The surface this nanobody covers is mostly helical. It belongs to a GGDEF domain-containing protein from Clostridioides difficile, and the sequence shown may be just one domain of that protein. One helical stretch presents asparagines interspersed with aliphatic side chains, another carries a glutamine and a lysine, and a strand adds a tyrosine.

Target: MILFKRISNPTYTDFANTDYLTGLKNRNAFEIDMNNLNNSNLKNLISIISIDLDGLKKINDKFGHQTGDLYIKQASKIIQYVINKKYIVYRIGGDEYIIILKNLSHKEINNIINNINLKIVEENSTNELKLSMSIGYAIFDEKVDVSLFDTYRRADSQMYDNKRKINKQYQ

Starting nanobody: QVQLQESGGGLVQAGGSLRLSCVASGRIFSSNMVVWFRQAPGKERKFVAAIGNGLSAYAESVKGRFTISRDNAKNTVHLQMNSLKPEDTAVYYCHSLDVLFGEHYWGKGTQVTVSS

Residues are numbered sequentially along each chain, not by an antibody scheme. Every structure and every effect on binding described here comes from computation rather than experiment. Each variant makes one change to the template, the best nanobody so far, and is compared with it.

## Lysine at position 55

Against the target, the variant with lysine in place of Leu55 is predicted to perform worse than the template. This CDR2 leucine rests on the target's Asn115 and Leu118, whereas the variant cannot be placed reliably. A charged side chain is probably a poor partner for the nonpolar Leu118.

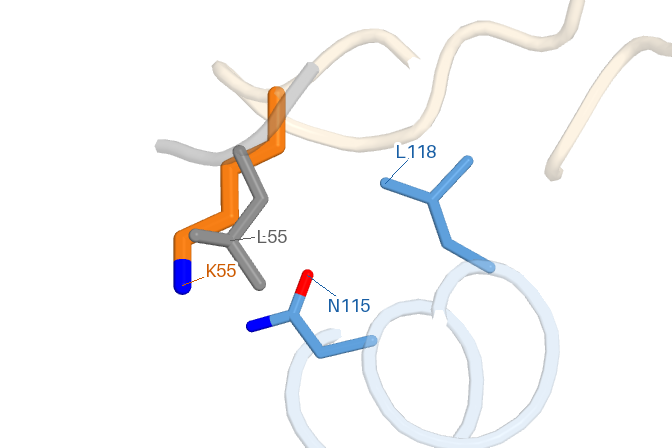
Lysine in place of Leu55 near Asn115 and Leu118, with the old side chain gray, the new one orange and target residues blue. The close-ups each come from a single predicted structure, whose polar contacts are dashed; the text goes by what most predictions agree on, which may be fewer bonds.

## Leucine at position 50

With leucine in place of Ala50, predicted affinity is lower than the template's. The small CDR2 alanine sits against the target's Leu118, and enlarging it leaves the binding mode uncertain. Leucine suits that neighbor chemically, so the likelier problem is lack of room.

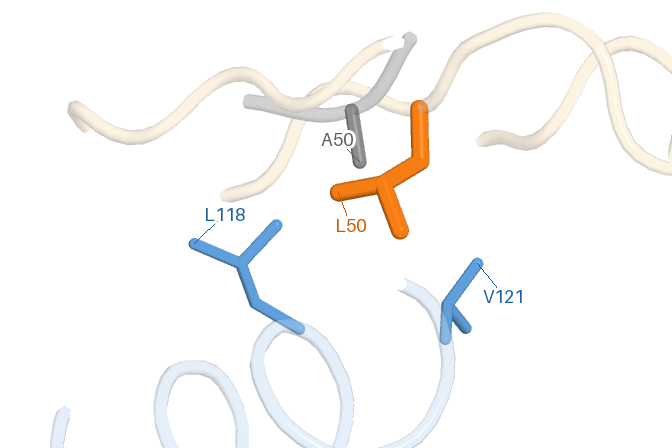
Leucine in place of Ala50, with the target's Leu118 and Val121.

## Leucine at position 35

When leucine is introduced in place of Val35, the modelled complex is weaker. This CDR1 valine only grazes the target's Val121. A longer side chain might close the gap, but no dependable arrangement emerges, perhaps because leucine disturbs the nanobody's own packing.

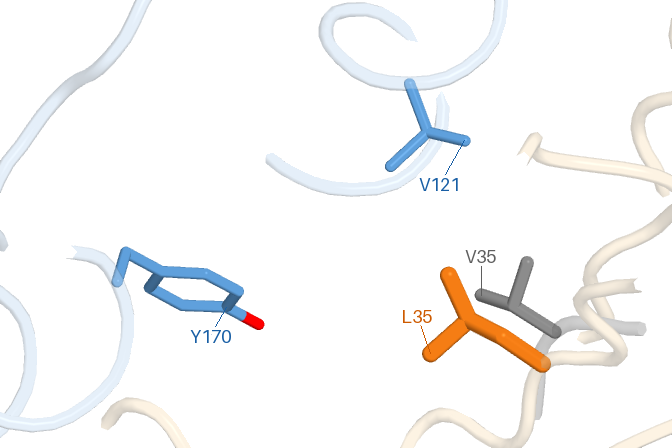
Leucine in place of Val35, with the target's Val121 and Tyr170.

## Tyrosine at position 59

The variant with tyrosine in place of Ala59 is expected to perform worse than the template. The CDR2 alanine just reaches the target's Ser125, and the variant's position on the target is unclear. An aromatic ring may be too bulky here, though so light a contact explains little.

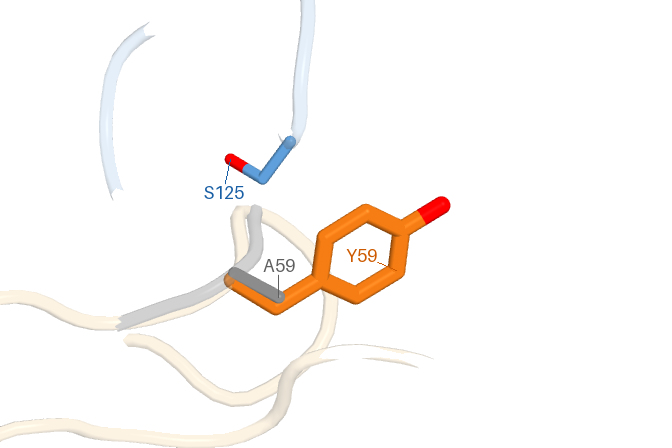
Tyrosine in place of Ala59, with the target's Ser125.

## Methionine at position 99

Methionine in place of Val99 seemingly lowers the computed affinity. In CDR3, the valine nestles against the target's Asn110 and Ile113, while the methionine variant has no well-defined placement. Both side chains are nonpolar, which suggests that the compact shape of valine matters.

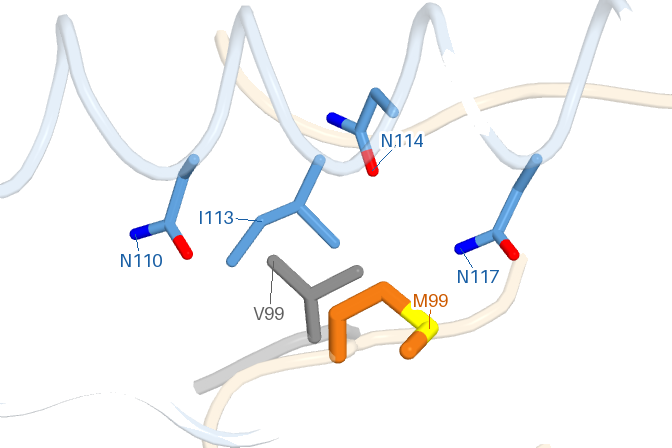
Methionine in place of Val99, with the target's Asn110, Ile113, Asn114 and Asn117.

## Isoleucine at position 103

When isoleucine is introduced in place of Glu103, predicted binding is about the same. The CDR3 glutamate forms a salt bridge with the target's Lys165; isoleucine makes no lasting contact, and the nanobody's His104 also leaves the target's Ile166. The salt bridge may contribute little, as is common when charges are exposed to water. The template keeps glutamate.

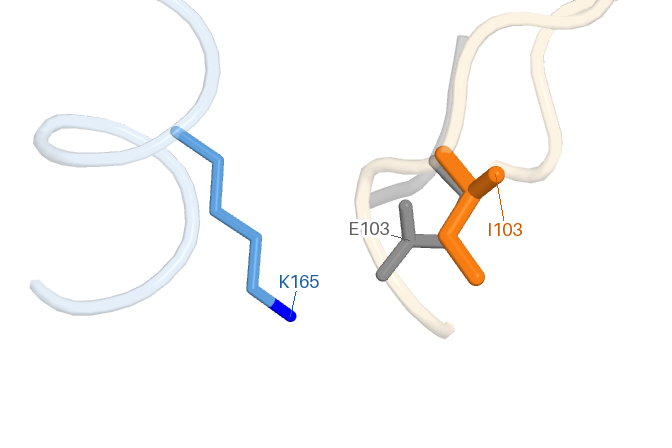
Isoleucine in place of Glu103, with the target's Lys165.

## Threonine at position 51

Against the target, threonine in place of Ile51 performs worse in the prediction. The isoleucine only brushes the target's Leu118, yet without it the complex cannot be modelled with confidence. This position usually faces a nanobody's core, so a smaller, polar residue may loosen the support for CDR2.

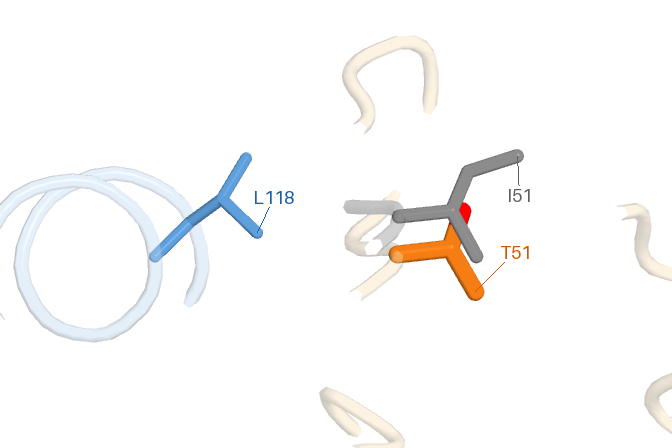
Threonine in place of Ile51, with the target's Leu118.

## Glutamine at position 31

With glutamine in place of Ser31, expected affinity is about equal to the template's. This CDR1 residue hydrogen-bonds to the target's Asn114 through its backbone, which glutamine does equally. Elsewhere, the nanobody's Asn53 loses its backbone hydrogen bond to the target's Asn115, and His104 slips off the target's Ile166, at no evident net cost. Serine stays.

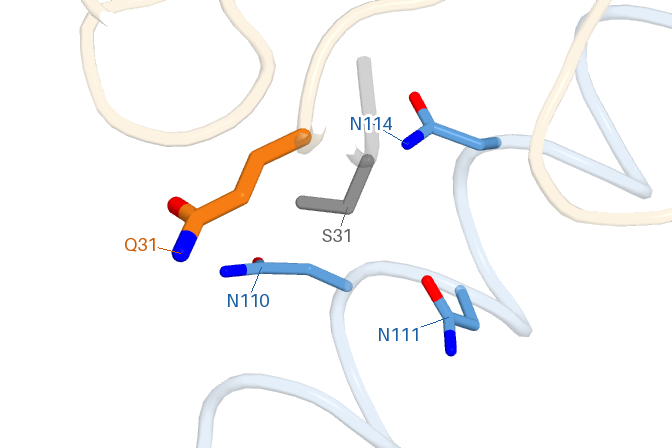
Glutamine in place of Ser31, with the target's Asn110, Asn111 and Asn114.

## Isoleucine at position 102

When isoleucine is introduced in place of Gly102, the computed complex is weaker. The CDR3 glycine lightly touches the target's Asn162 and Lys165, and the variant finds no convincing fit. A branched side chain could crowd these polar residues or restrict the loop's backbone.

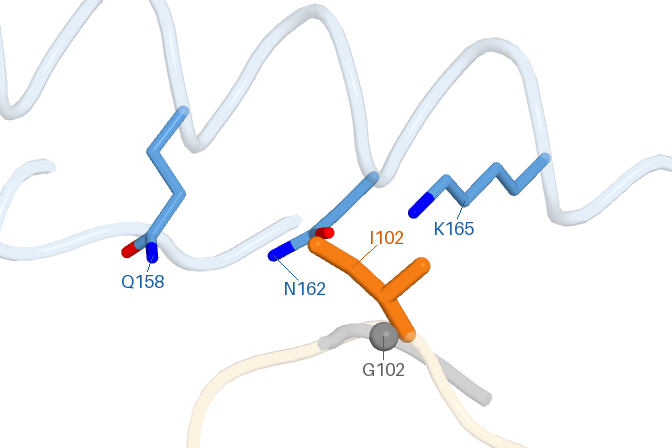
Isoleucine in place of Gly102, laid onto the template's pose, with the target's Gln158, Asn162 and Lys165.

## Serine at position 102

The variant with serine in place of Gly102 is predicted to perform worse than the template. Serine is small and polar, apparently well suited to the target's Asn162 and Lys165, but again the placement is unreliable. The loop may therefore need a backbone conformation that glycine adopts more easily than other residues.

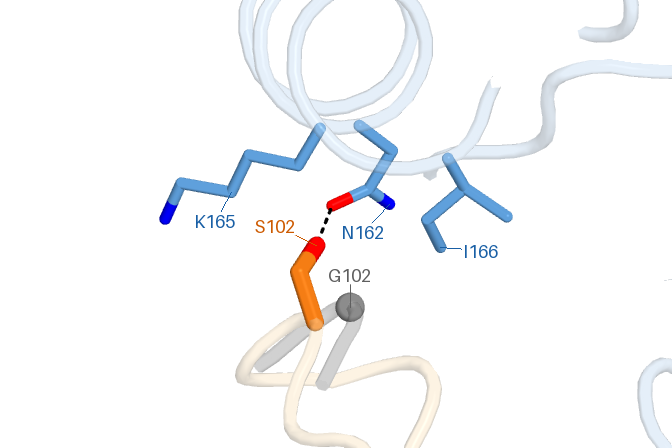
Serine in place of Gly102, with the target's Asn162, Lys165 and Ile166.

## Leucine at position 99

Leucine in place of Val99 appears to reduce the modelled affinity. Where valine lies against the target's Asn110 and Ile113, leucine, like methionine, yields no trustworthy complex. Both replacements are longer and lack valine's branch next to the backbone, so the site probably prefers a short, branched side chain.

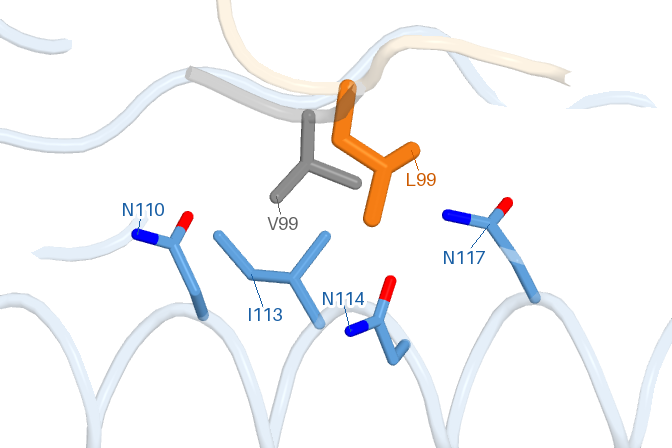
Leucine in place of Val99, with the target's Asn110, Ile113, Asn114 and Asn117.

## Glutamine at position 33

When glutamine is introduced in place of Met33, the predicted complex is weaker. This CDR1 methionine lies across the target's Asn114, Asn117 and Leu118; with glutamine, the binding mode is unresolved. The two are similar in length, so the amide is the likely cause, giving up contact with water to sit beside Leu118.

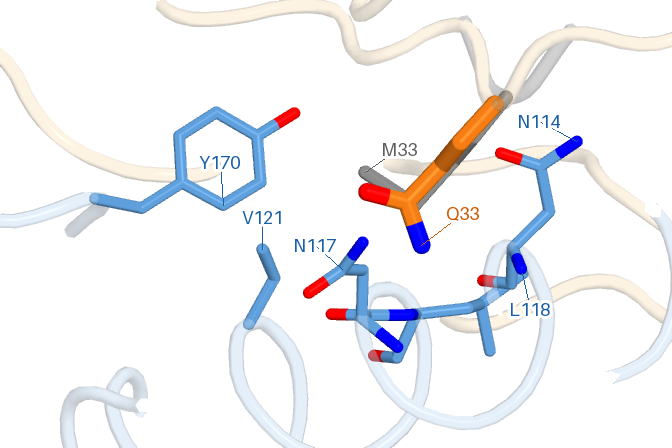
Glutamine in place of Met33, laid onto the template's pose, with the target's Asn114, Asn117, Leu118, Val121 and Tyr170.

## Leucine at position 33

Against the target, the variant with leucine in place of Met33 is predicted to perform better than the template. Leucine keeps the packing on the target's Asn114, Asn117 and Leu118 and adds a backbone hydrogen bond to Asn114, although the nanobody's His104 loses touch with the target's Ile166. Unlike glutamine, it keeps the position nonpolar, and being less flexible than methionine, it may cost less to fix in place. This variant becomes the template.

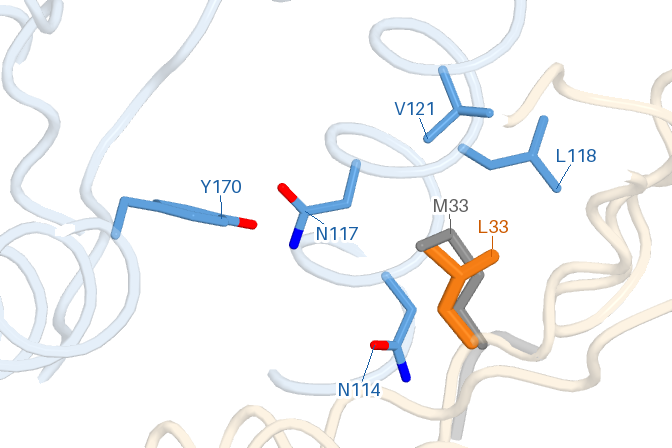
Leucine in place of Met33, with the target's Asn114, Asn117, Leu118, Val121 and Tyr170.

## Alanine at position 52

With alanine in place of Gly52, computed affinity is higher than that of the Leu33 template. The CDR2 glycine skims the target's Asn115 and Leu118, whereas alanine presses against Asn114 and Leu118. The neighboring Asn53 gains hydrogen bonds to the target's Asn115 and to the backbone of Asn111, while the nanobody's Ala50 loses its packing on Leu118. The methyl group plausibly fills a small gap and settles the loop. Ala52 joins Leu33 in the template.

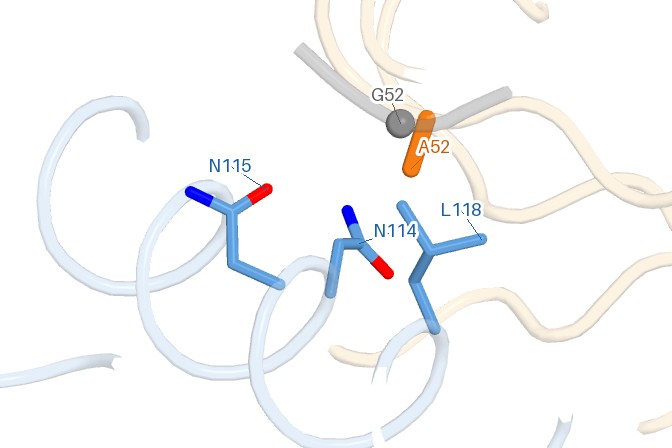
Alanine in place of Gly52, with the target's Asn114, Asn115 and Leu118.

## Asparagine at position 102

When asparagine is introduced in place of Gly102, the modelled complex is weaker. Asparagine turns a glancing contact with the target's Asn162 into packing and a hydrogen bond, but the nanobody's Glu103 loses its salt bridge to the target's Lys165. That bridge proved dispensable in the earlier prediction, so its loss may be a symptom of a distorted loop more than the cause.

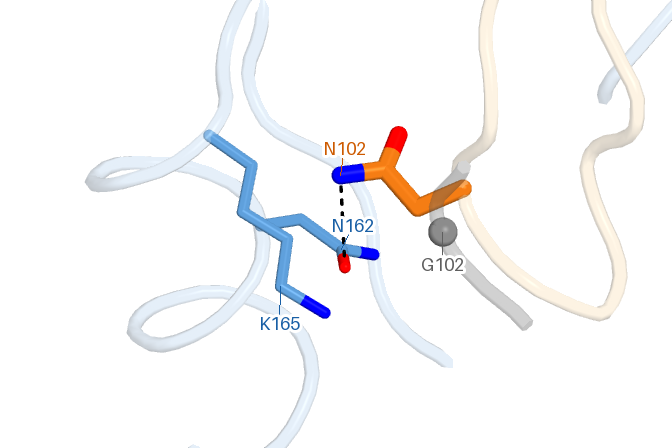
Asparagine in place of Gly102, with the target's Asn162 and Lys165.

## Threonine at position 31

The variant with threonine in place of Ser31 is expected to perform on par with the template. It retains the backbone hydrogen bond to the target's Asn114 and adds packing on Lys107, without evident benefit. As with glutamine, the backbone seems to matter more than the side chain, and the template keeps serine.

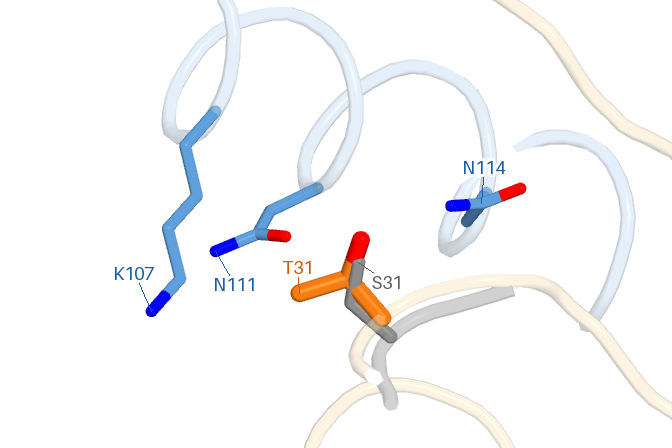
Threonine in place of Ser31, with the target's Lys107, Asn111 and Asn114.

## Arginine at position 102

Arginine in place of Gly102 gives a lower predicted affinity than the template's. It reaches far beyond glycine, forming a salt bridge with the target's Asp54 and a hydrogen bond to the backbone of Met133, and lying against Asn162 and Ile166. These attractive contacts do not explain the result. Since isoleucine, serine and asparagine also fare worse, losing glycine's compactness or backbone freedom probably outweighs them.

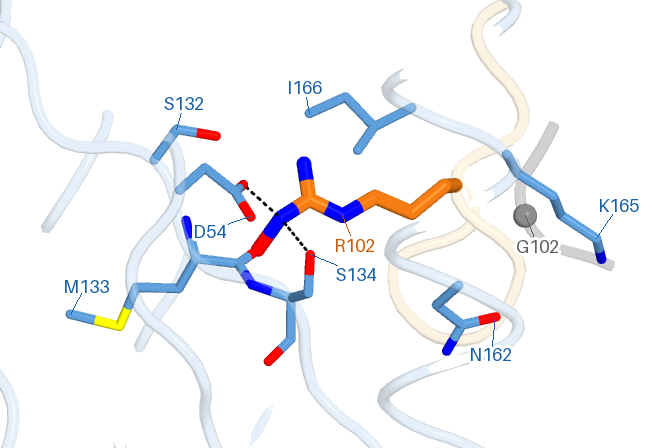
Arginine in place of Gly102, with the template laid onto the variant's pose, near the target's Asp54, Met133, Asn162 and Ile166.

## Arginine at position 100

When arginine is introduced in place of Leu100, the predicted complex is tighter. In the current template, this CDR3 leucine makes only marginal contact with the target's His106, Asn110, Tyr137 and Gln158. Arginine lies against His106, and its backbone hydrogen-bonds to Gln158, a bond that leucine also makes in the starting design. No salt bridge appears, so the gain may come from a long side chain that reaches the histidine and tolerates polar surroundings. The change is carried forward.

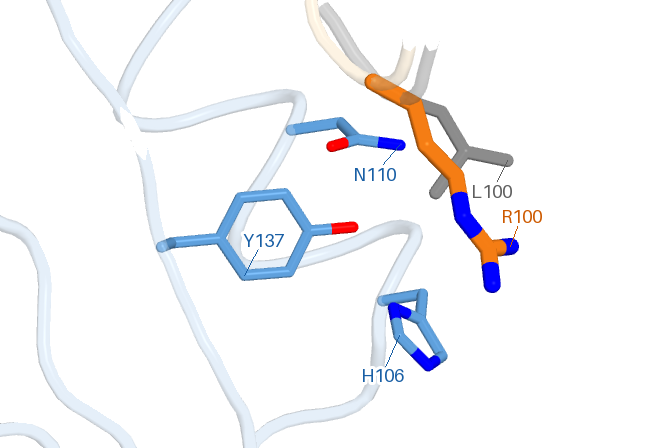
Arginine in place of Leu100, with the target's His106, Asn110 and Tyr137.

## What the target wants from a binder

The best design combines Leu33, Ala52 and Arg100. It is predicted to bind far better than the starting nanobody, and its interface is modelled with confidence.

Final nanobody: QVQLQESGGGLVQAGGSLRLSCVASGRIFSSNLVVWFRQAPGKERKFVAAIANGLSAYAESVKGRFTISRDNAKNTVHLQMNSLKPEDTAVYYCHSLDVRFGEHYWGKGTQVTVSS

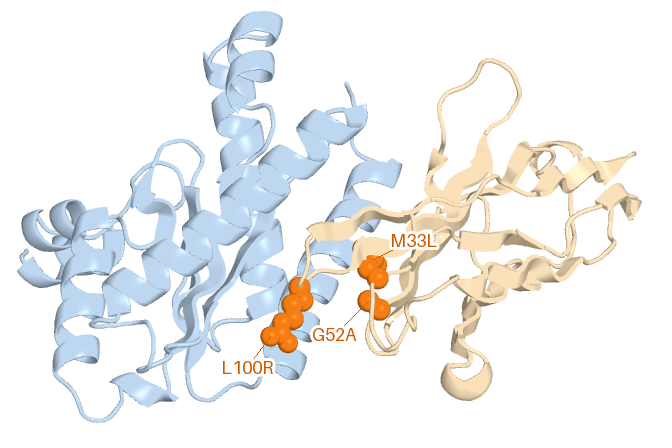
The final complex, with the target pale blue, the nanobody pale orange and the side chains that differ from the start as orange spheres.

Along the target helix that carries Leu118, the predictions favor closely fitted nonpolar side chains. The nanobody's Leu33 covers the target's Asn117 and Leu118, Ala52 meets Asn114, Ala57 meets Leu118 and Glu122, and Val99 meets Ile113. The framework's Phe47 extends this surface to Val121 and Ser125, although neither it nor Ala57 is varied here.

Polar contacts surround that packing. The nanobody's Asn53 hydrogen-bonds to the target's Asn111 and Asn115, and the backbones at positions 31, 100 and 101 bond to Asn114, Gln158 and Lys165, respectively. Arginine is favored over leucine at position 100, beside the target's His106. Position 31 accepts serine, glutamine or threonine, while the Glu103 salt bridge and the contact of His104 with the target's Ile166 appear less important.

The predictions disfavor larger residues at nanobody positions 35, 50, 59 and 99, and the polar or charged replacements tried at 33, 51 and 55. Above all, they favor keeping Gly102, where every replacement tried weakens modelled binding, even those that add contacts.